# Tuning a minibinder against a bacterial sorting domain

The target is a bacterial protein containing a secretion system C-terminal sorting domain, and the sequence used here may cover just one domain of it. The binding site spans several strands and nearby loops, where a nonpolar patch lies beside a pair of lysines.

Target sequence: MHLTLMDAVGVSDENINPSNYKLYAPYPNPFNPITTIQYQLPERSNVSISIYDMNGRFVKNLINNTQNAGLRSIQWDATNHKALNVTAGVYLYKIEAGTFIDTKKMVLLK

The starting minibinder, 84 residues long: DDDDADDAAVVAGMRAAIREVREENPEDTDVQNAVMTLRIQLAALEALPPSERRRTVRRQIRIYEGVNEPDTPIILSVLRKALQ

Folding the sequences together gives this model.
């Protein structure tokens, strides 16, 4: 008999790891001044999440480390890499997790 | 492209394209999200010197071509019309 991942971790609970990478829309959006960026990892991955402004300029790296599989989240408080508040407007957040790359937008209100 | 009238027309063209998209499908959630984003982009564009507006719109098009969201095709359509 061939054991599956479901046999090892139990088939009836919410501990099952996601089957794919995904970057979710942030919540809230629009936001002032805190939003949550949610993403999912199907496997242990080196994850980087970076914020850019609407002109493509770098604002801040939120995370750059190895993370286990699962549903993950991180907050952005509308500060740049020098911990200064940024202006209201459109911002981009980009995830790089292994070979997975995705970019979404969010709206900061003041 | 190098004409003051062309540069000034970018804002007017973008405003008109936003109105057209909003009026055609006002209840569509993707349209609503695109219009919210575009109004912010328009205000930022209005704050720039006219001579920088076309270049900024071209940069915004390149940026949005990399964004994976349902309202992005609508945003791109409006930005491209603003350059016509």
């Amino acid at each position: 008999m061939h054991l599956t991942l479901m046999d090892a971790v139990g088939v009836s609970d919410e501990n099952i790891n996601p089957s794919n990478y995904k970057l979710y829309a942030p919540y809230p959006n629009p936001f002032n001044p805190i939003t949550t960026i949610q993403y999912q990892l199907p496997e242990r991955s080196n994850v980087s999440i970076s914020i850019y402004d609407m002109n493509g300029r770098f604002v801040k790296n939120l995370i750059n480390n190895t993370q286990n599989a699962g549903l993950r989240s991180i907050q952005w408080d509308a500060t740049n890499h020098k911990a200064l508040n940024v202006t209201a407007g459109v911002y981009l957040y980009k995830i790089e997790a292994g070979t997975f790359i995705d970019t979404k937008k969010m709206v900061l209100l003041k | 492209d190098d004409d003051d009238a062309d540069d000034a027309a970018v804002v007017a063209g973008m405003r008109a394209a936003i109105r057209e998209v909003r009026e055609e499908n006002p209840e569509d959630t993707d349209v609503q999200n695109a219009v919210m984003t575009l109004r912010i982009q328009l205000a930022a564009l209005e704050a720039l010197p006219p001579s920088e507006r076309r270049r900024t719109v071209r940069r915004q098009i390149r940026i949005y071509e990399g964004v994976n969201e349902p309202d992005t095709p609508i945003i791109l359509s409006v930005l491209r019309k603003a350059l016509q």

In the starting model, the binder's second helix sets M36, T37, I40 and Q41 against the target, around target residues P30, M54, V90 and V107. The third helix brings binder R59 and I63 to the target loop holding M54 and N55. A binder loop carrying V67, N68 and E69 then runs along target T103, K104 and K105, and binder D71 and I75 reach K105 from the fourth helix.

All structures and binding changes here are computed rather than measured. Each design is compared with the baseline, the best design so far, which at first is the starting sequence.

1. Does predicted binding survive I40L intact? No, it weakens sharply. In the baseline, I40 rests against target G89 and V90, while the leucine version cannot be placed on the target with confidence. Leucine is just as large and about as greasy but branches farther from the backbone, so shape may matter in this setting.

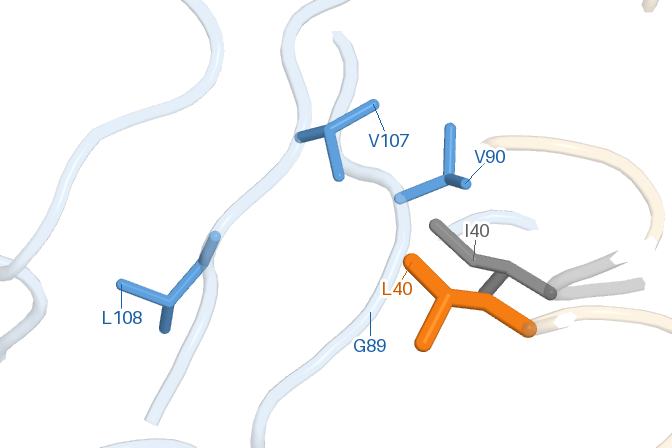
I40L, with the old side chain in gray, the new one in orange and target G89, V90, V107 and L108 in blue. Dashes in these pictures mark polar contacts in a single prediction; only those that persist from model to model count as bonds in the text.

2. True or false: V67Q with E69F strengthens predicted binding. False; it gets much weaker. Both original loop residues lie against target K104, and E69 also forms a salt bridge with target K105. The new design has no reliable bound arrangement. Making position 67 polar or removing the negative charge at 69 could each be costly, and this pair cannot separate them.

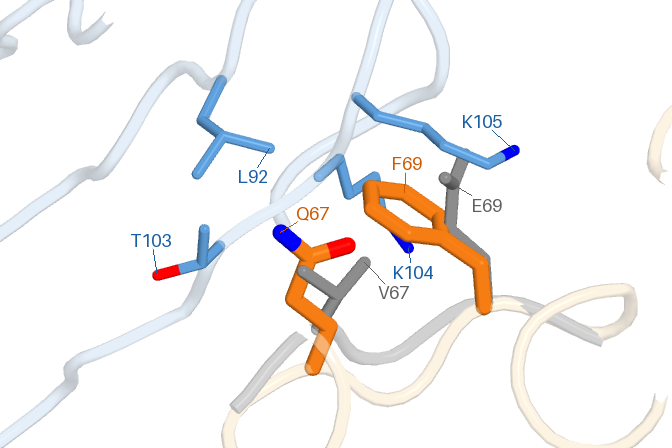
V67Q and E69F, overlaid on the earlier pose, with target L92, T103, K104 and K105.

3. Does E69Y weaken or strengthen modelled binding? It weakens it greatly. Tyrosine could in principle lie along target K104 as the glutamate does, but it cannot form the salt bridge to K105. The mutant's placement is uncertain, so the lost charge is a likely explanation rather than a demonstrated one.

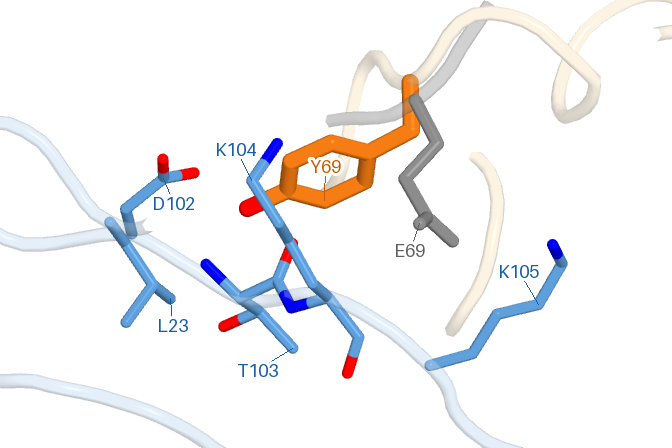
E69Y, overlaid on the earlier pose, with target L23, D102, T103, K104 and K105.

4. Is it true that I40M would impair recognition of the target? Yes, it is predicted to suffer badly. The isoleucine that sits on target G89 and V90 gives way to a longer, more flexible side chain, and no convincing complex emerges. Being hydrophobic is apparently not enough at this spot on the second helix.

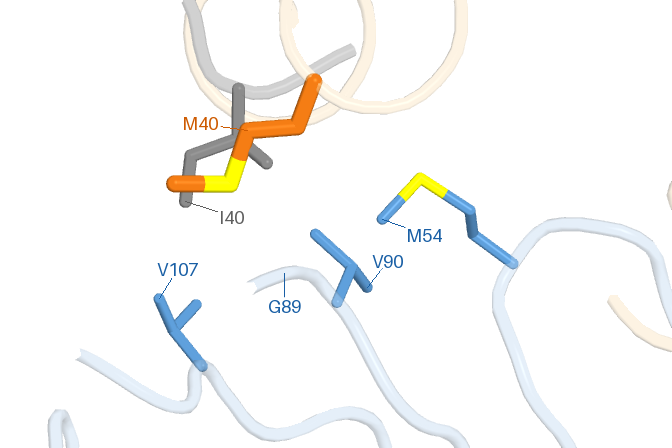
I40M beside target M54, G89, V90 and V107.

5. Does computed binding come through I63P unharmed? No, it weakens. From the third helix, I63 touches target M54, N55 and L92, whereas the proline version has no dependable position. Proline offers less reach and lacks the backbone hydrogen that helices use for hydrogen bonding, so it may disturb both the contact and the helix.

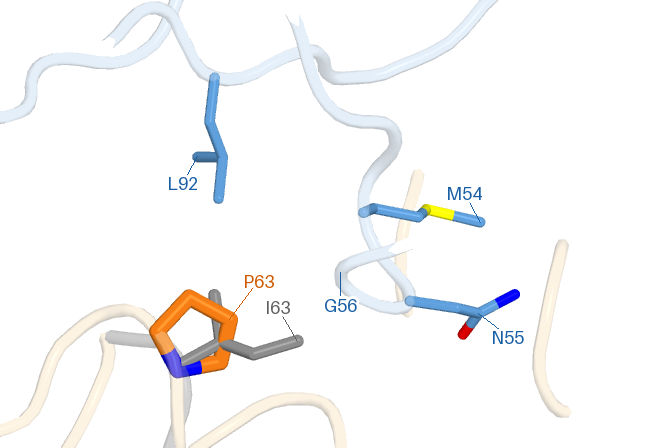
I63P, overlaid on the earlier pose, with target M54, N55, G56 and L92.

6. True or false: V67H improves predicted binding. False; binding gets weaker. The small loop valine nestles against target K104, whose long hydrocarbon stem makes a reasonable partner for a nonpolar group. A bulkier, more polar histidine may fit less well, though the model is too unsure of the complex to show its contacts.

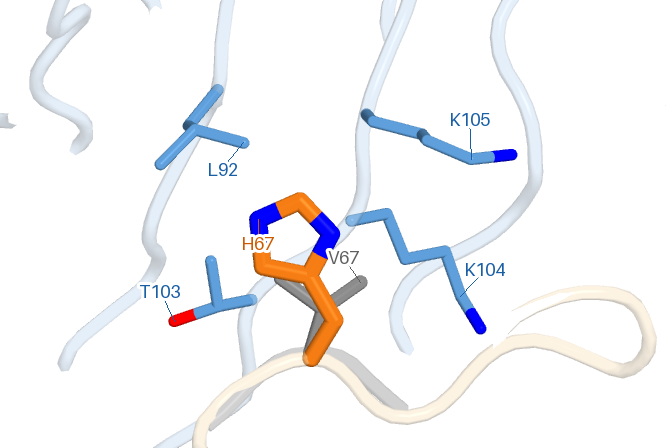
V67H, overlaid on the earlier pose, with target L92, T103, K104 and K105.

7. Does M36F loosen or tighten the predicted hold on the target? It loosens it considerably. M36 extends from the second helix to target P30 and V107, and with phenylalanine there the docking becomes doubtful. Methionine can bend to follow a surface, which a rigid ring may be unable to do here.

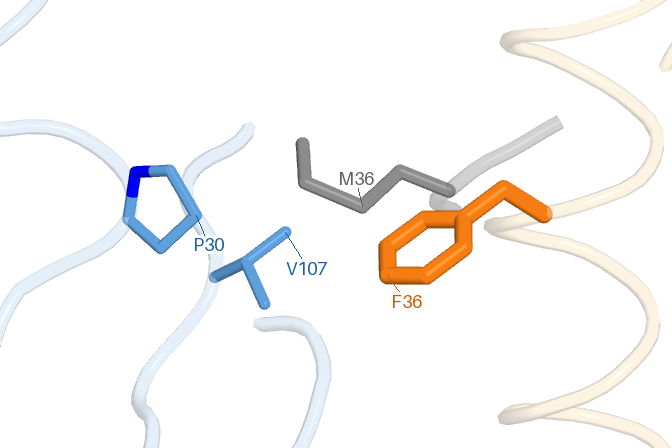
M36F beside target P30 and V107.

8. Would I40M together with D71E impair recognition? Yes, severely, according to the prediction. The baseline has I40 on target G89 and V90 and D71 in a salt bridge with target K105, but neither replacement can be located reliably. Glutamate keeps the charge and adds length. Since I40M alone already does great harm, this design says little about D71E.

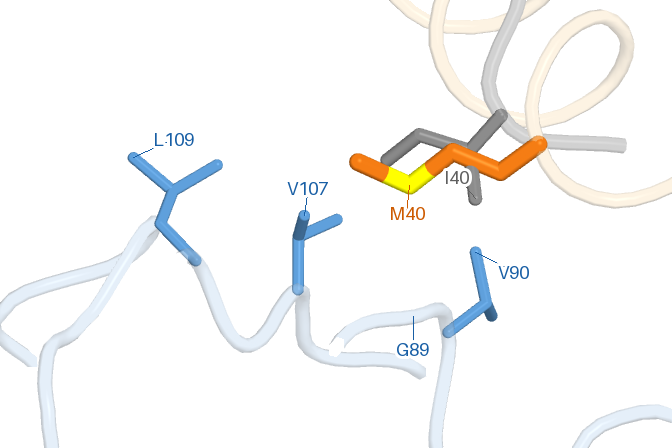
The I40M mutation of this pair, with target G89, V90, V107 and L109.

9. Does predicted binding withstand E69R? No, it falls steeply. A negative loop residue paired with target K105 becomes a positive one, and the model finds no trustworthy fit. Repulsion from target K104 and K105 is plausible, although the neutral tyrosine of design 3 suggests that losing the acid may be damaging enough.

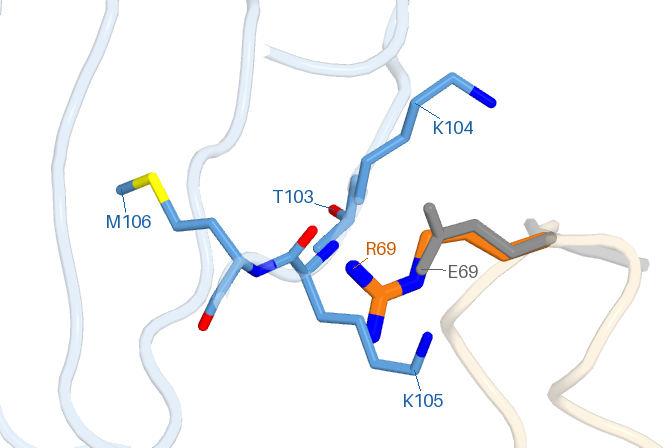
E69R, overlaid on the earlier pose, with target T103, K104, K105 and M106.

10. True or false: G66A strengthens modelled binding. False; it is essentially unchanged. At the end of the third helix, glycine only grazes target T103, and alanine does the same. The extra methyl group seems to be accommodated without adding anything useful, so the baseline remains the starting sequence.

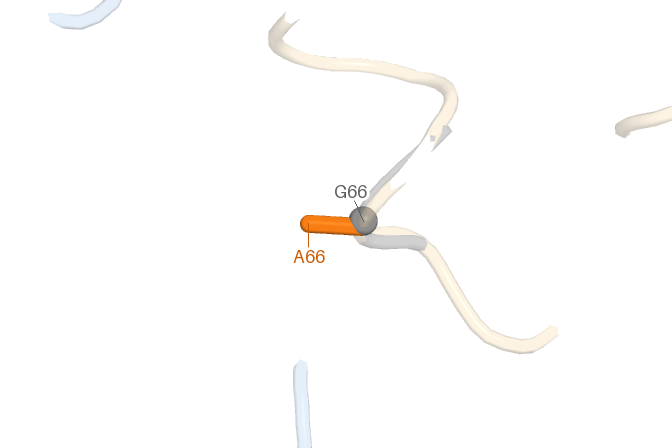
A close-up of G66A on the binder.

11. Do I40Y and V67A together weaken or strengthen predicted binding? They weaken it. A large ring replaces the isoleucine over target G89 and V90, while the valine against target K104 shrinks to alanine. The resulting complex is uncertain. Crowding at one site, lost packing at the other, or both could be responsible.

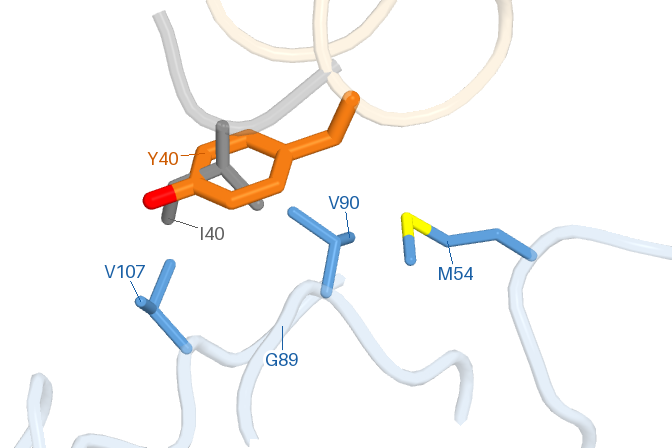
The I40Y mutation of this pair, with target M54, G89, V90 and V107.

12. Is it true that D30L would impair recognition? No, it is predicted to improve, and this design becomes the baseline. Neither aspartate nor leucine at this position in the second helix makes lasting contact with the target. Elsewhere, binder T37 gains a hydrogen bond to target K105, and binder N68 settles against target D102. Binder E69 trades its salt bridge with K105 for packing, and binder I63 loses touch with target L92. Leucine generally favors helices more than aspartate does, so the benefit may be indirect, but the contacts do not clearly explain it.

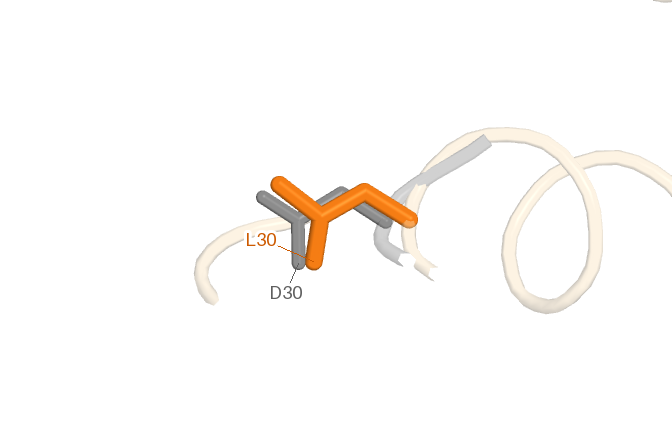
A close-up of D30L on the binder.

13. Does predicted binding survive Y64F intact? Yes, and it improves, so Y64F joins D30L in the baseline. The tyrosine in the third helix leans on target K105, while phenylalanine lightly brushes target M54, V90, L92 and K105. Binder I40 now reaches M54 and binder Q60 gains a hydrogen bond to target N55, although binder R59 comes close to the similarly charged target R57. Dropping the hydroxyl may suit the largely nonpolar surroundings and let the helices settle differently.

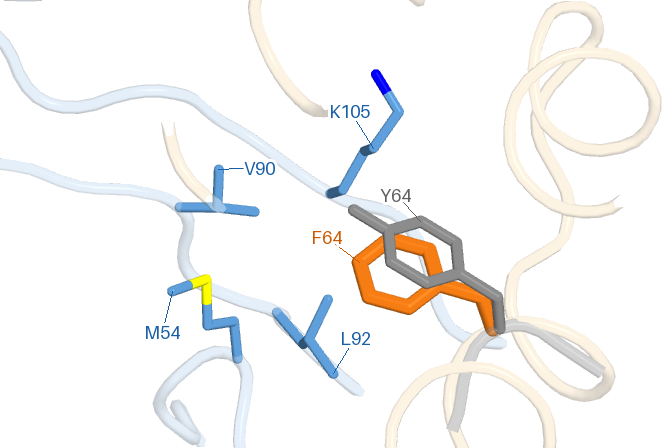
Y64F among target M54, V90, L92 and K105.

14. True or false: I40V with D71W strengthens computed binding. False; it gets far weaker. In this baseline, I40 touches target M54, G89 and V90, and D71 pairs with target K105. Valine shortens the first side chain, and tryptophan replaces the second's charge with bulk. Either could hurt, and without a credible bound structure or separate tests, neither can take the blame alone.

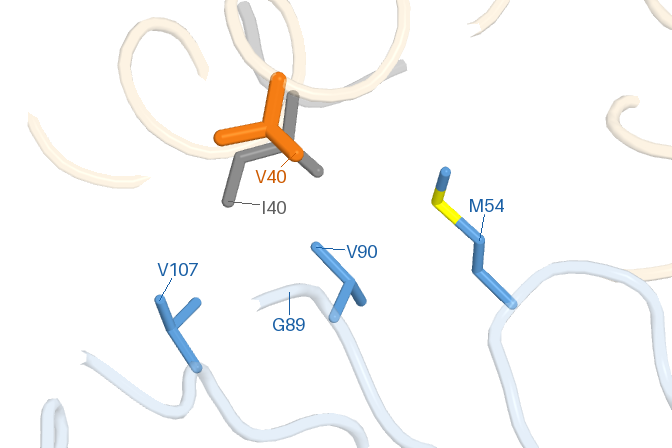
The I40V mutation of this pair, overlaid on the earlier pose, with target M54, G89, V90 and V107.

15. Do Q60W and E69D together weaken or strengthen predicted binding? They strengthen it greatly, and both enter the baseline. In the third helix, Q60 forms hydrogen bonds with target N55 and the backbone of M54. Tryptophan gives up the N55 bond, keeps the backbone bond and adds packing against M54. In the loop, D69 keeps glutamate's contact with target K104 and its hydrogen bond to the K105 backbone, and it forms salt bridges with both lysines while no longer packing against K105. Among the other shifts, binder I63 gains contact with target M54 and L92, binder I40 leaves M54, and binder R59 is no longer close to target R57. A broad ring over methionine and a better placed charge could both help, but their shares are unknown.

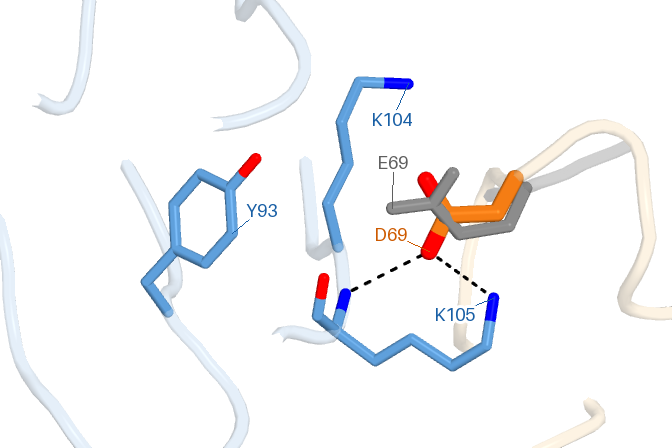
The E69D mutation of this pair, with target Y93, K104 and K105.

16. Would D69Y impair recognition of the target? Yes, the predicted loss is large. Tyrosine cannot reproduce the aspartate's salt bridges with target K104 and K105, and the binder no longer docks convincingly. This echoes design 3 on a different baseline and supports the inference that this loop position needs an acid.

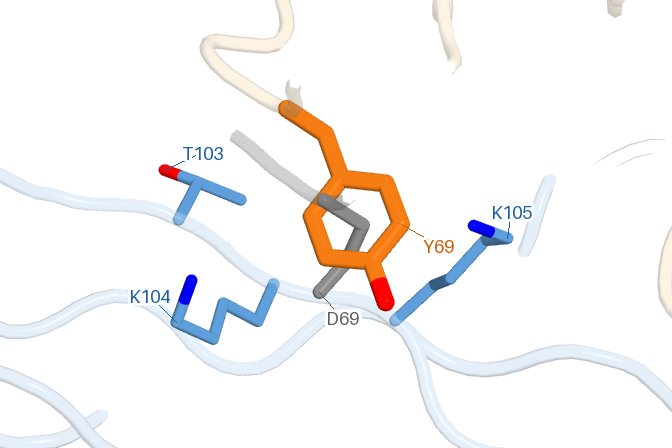
D69Y beside target T103, K104 and K105.

17. Does predicted binding survive I40L on the current baseline? Yes, it stays about the same, and the baseline keeps isoleucine. I40 touches target V90 and V107, and leucine holds both while adding G89. Binder Q41 gains contact with target M54, and binder W60 and I63 with target N55, but I63 loses M54 and L92, and binder T37 stops packing against target K105. The same mutation is very damaging in design 1, so the mutations adopted since may give the interface more room to adjust.

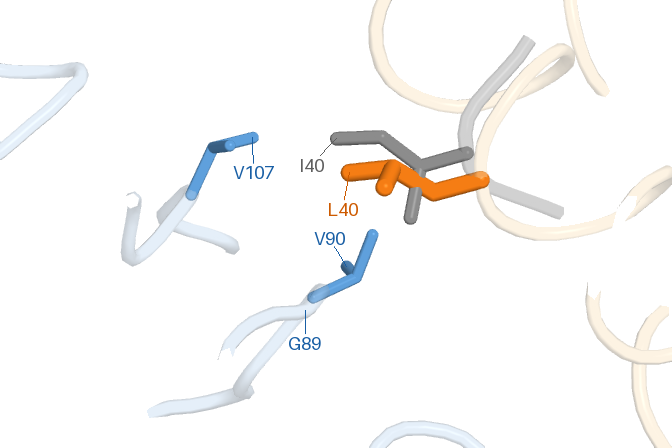
I40L beside target G89, V90 and V107.

The best overall is design 15, which carries D30L, Q60W, Y64F and E69D. It is predicted to bind far better than the start, and its interface is modelled with confidence.

Final sequence: DDDDADDAAVVAGMRAAIREVREENPEDTLVQNAVMTLRIQLAALEALPPSERRRTVRRWIRIFEGVNDPDTPIILSVLRKALQ

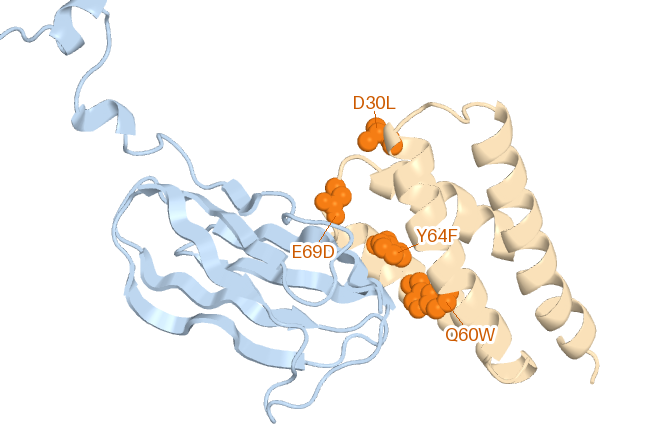
The whole final complex, with the target in pale blue, the binder in pale orange and the side chains that differ from the start as orange spheres.

So what does this target want from a binder? The predictions favor negative charge facing target K104 and K105. Binder D69 pairs with both, and D71 also meets K105. Nearby, the compact V67 lies against the lysines, while N68 makes a backbone hydrogen bond with target T103. Every design with an aromatic or positive residue at 69 fares much worse, and histidine at 67 is also unfavorable.

On the nonpolar patch, the predictions favor hydrophobic side chains of a particular shape: flexible binder M36 against target P30 and V107, and branched I40 against V90 and V107. Around target M54, they favor binder W60, I63 and F64, though W60 is tested only alongside E69D. Leucine at binder position 30 helps without any steady contact of its own.

The choices to avoid are phenylalanine at 36, methionine at 40 and proline at 63. Leucine at 40 is tolerated in the final design but not in the starting one, so a mutation's predicted cost depends on the interface around it.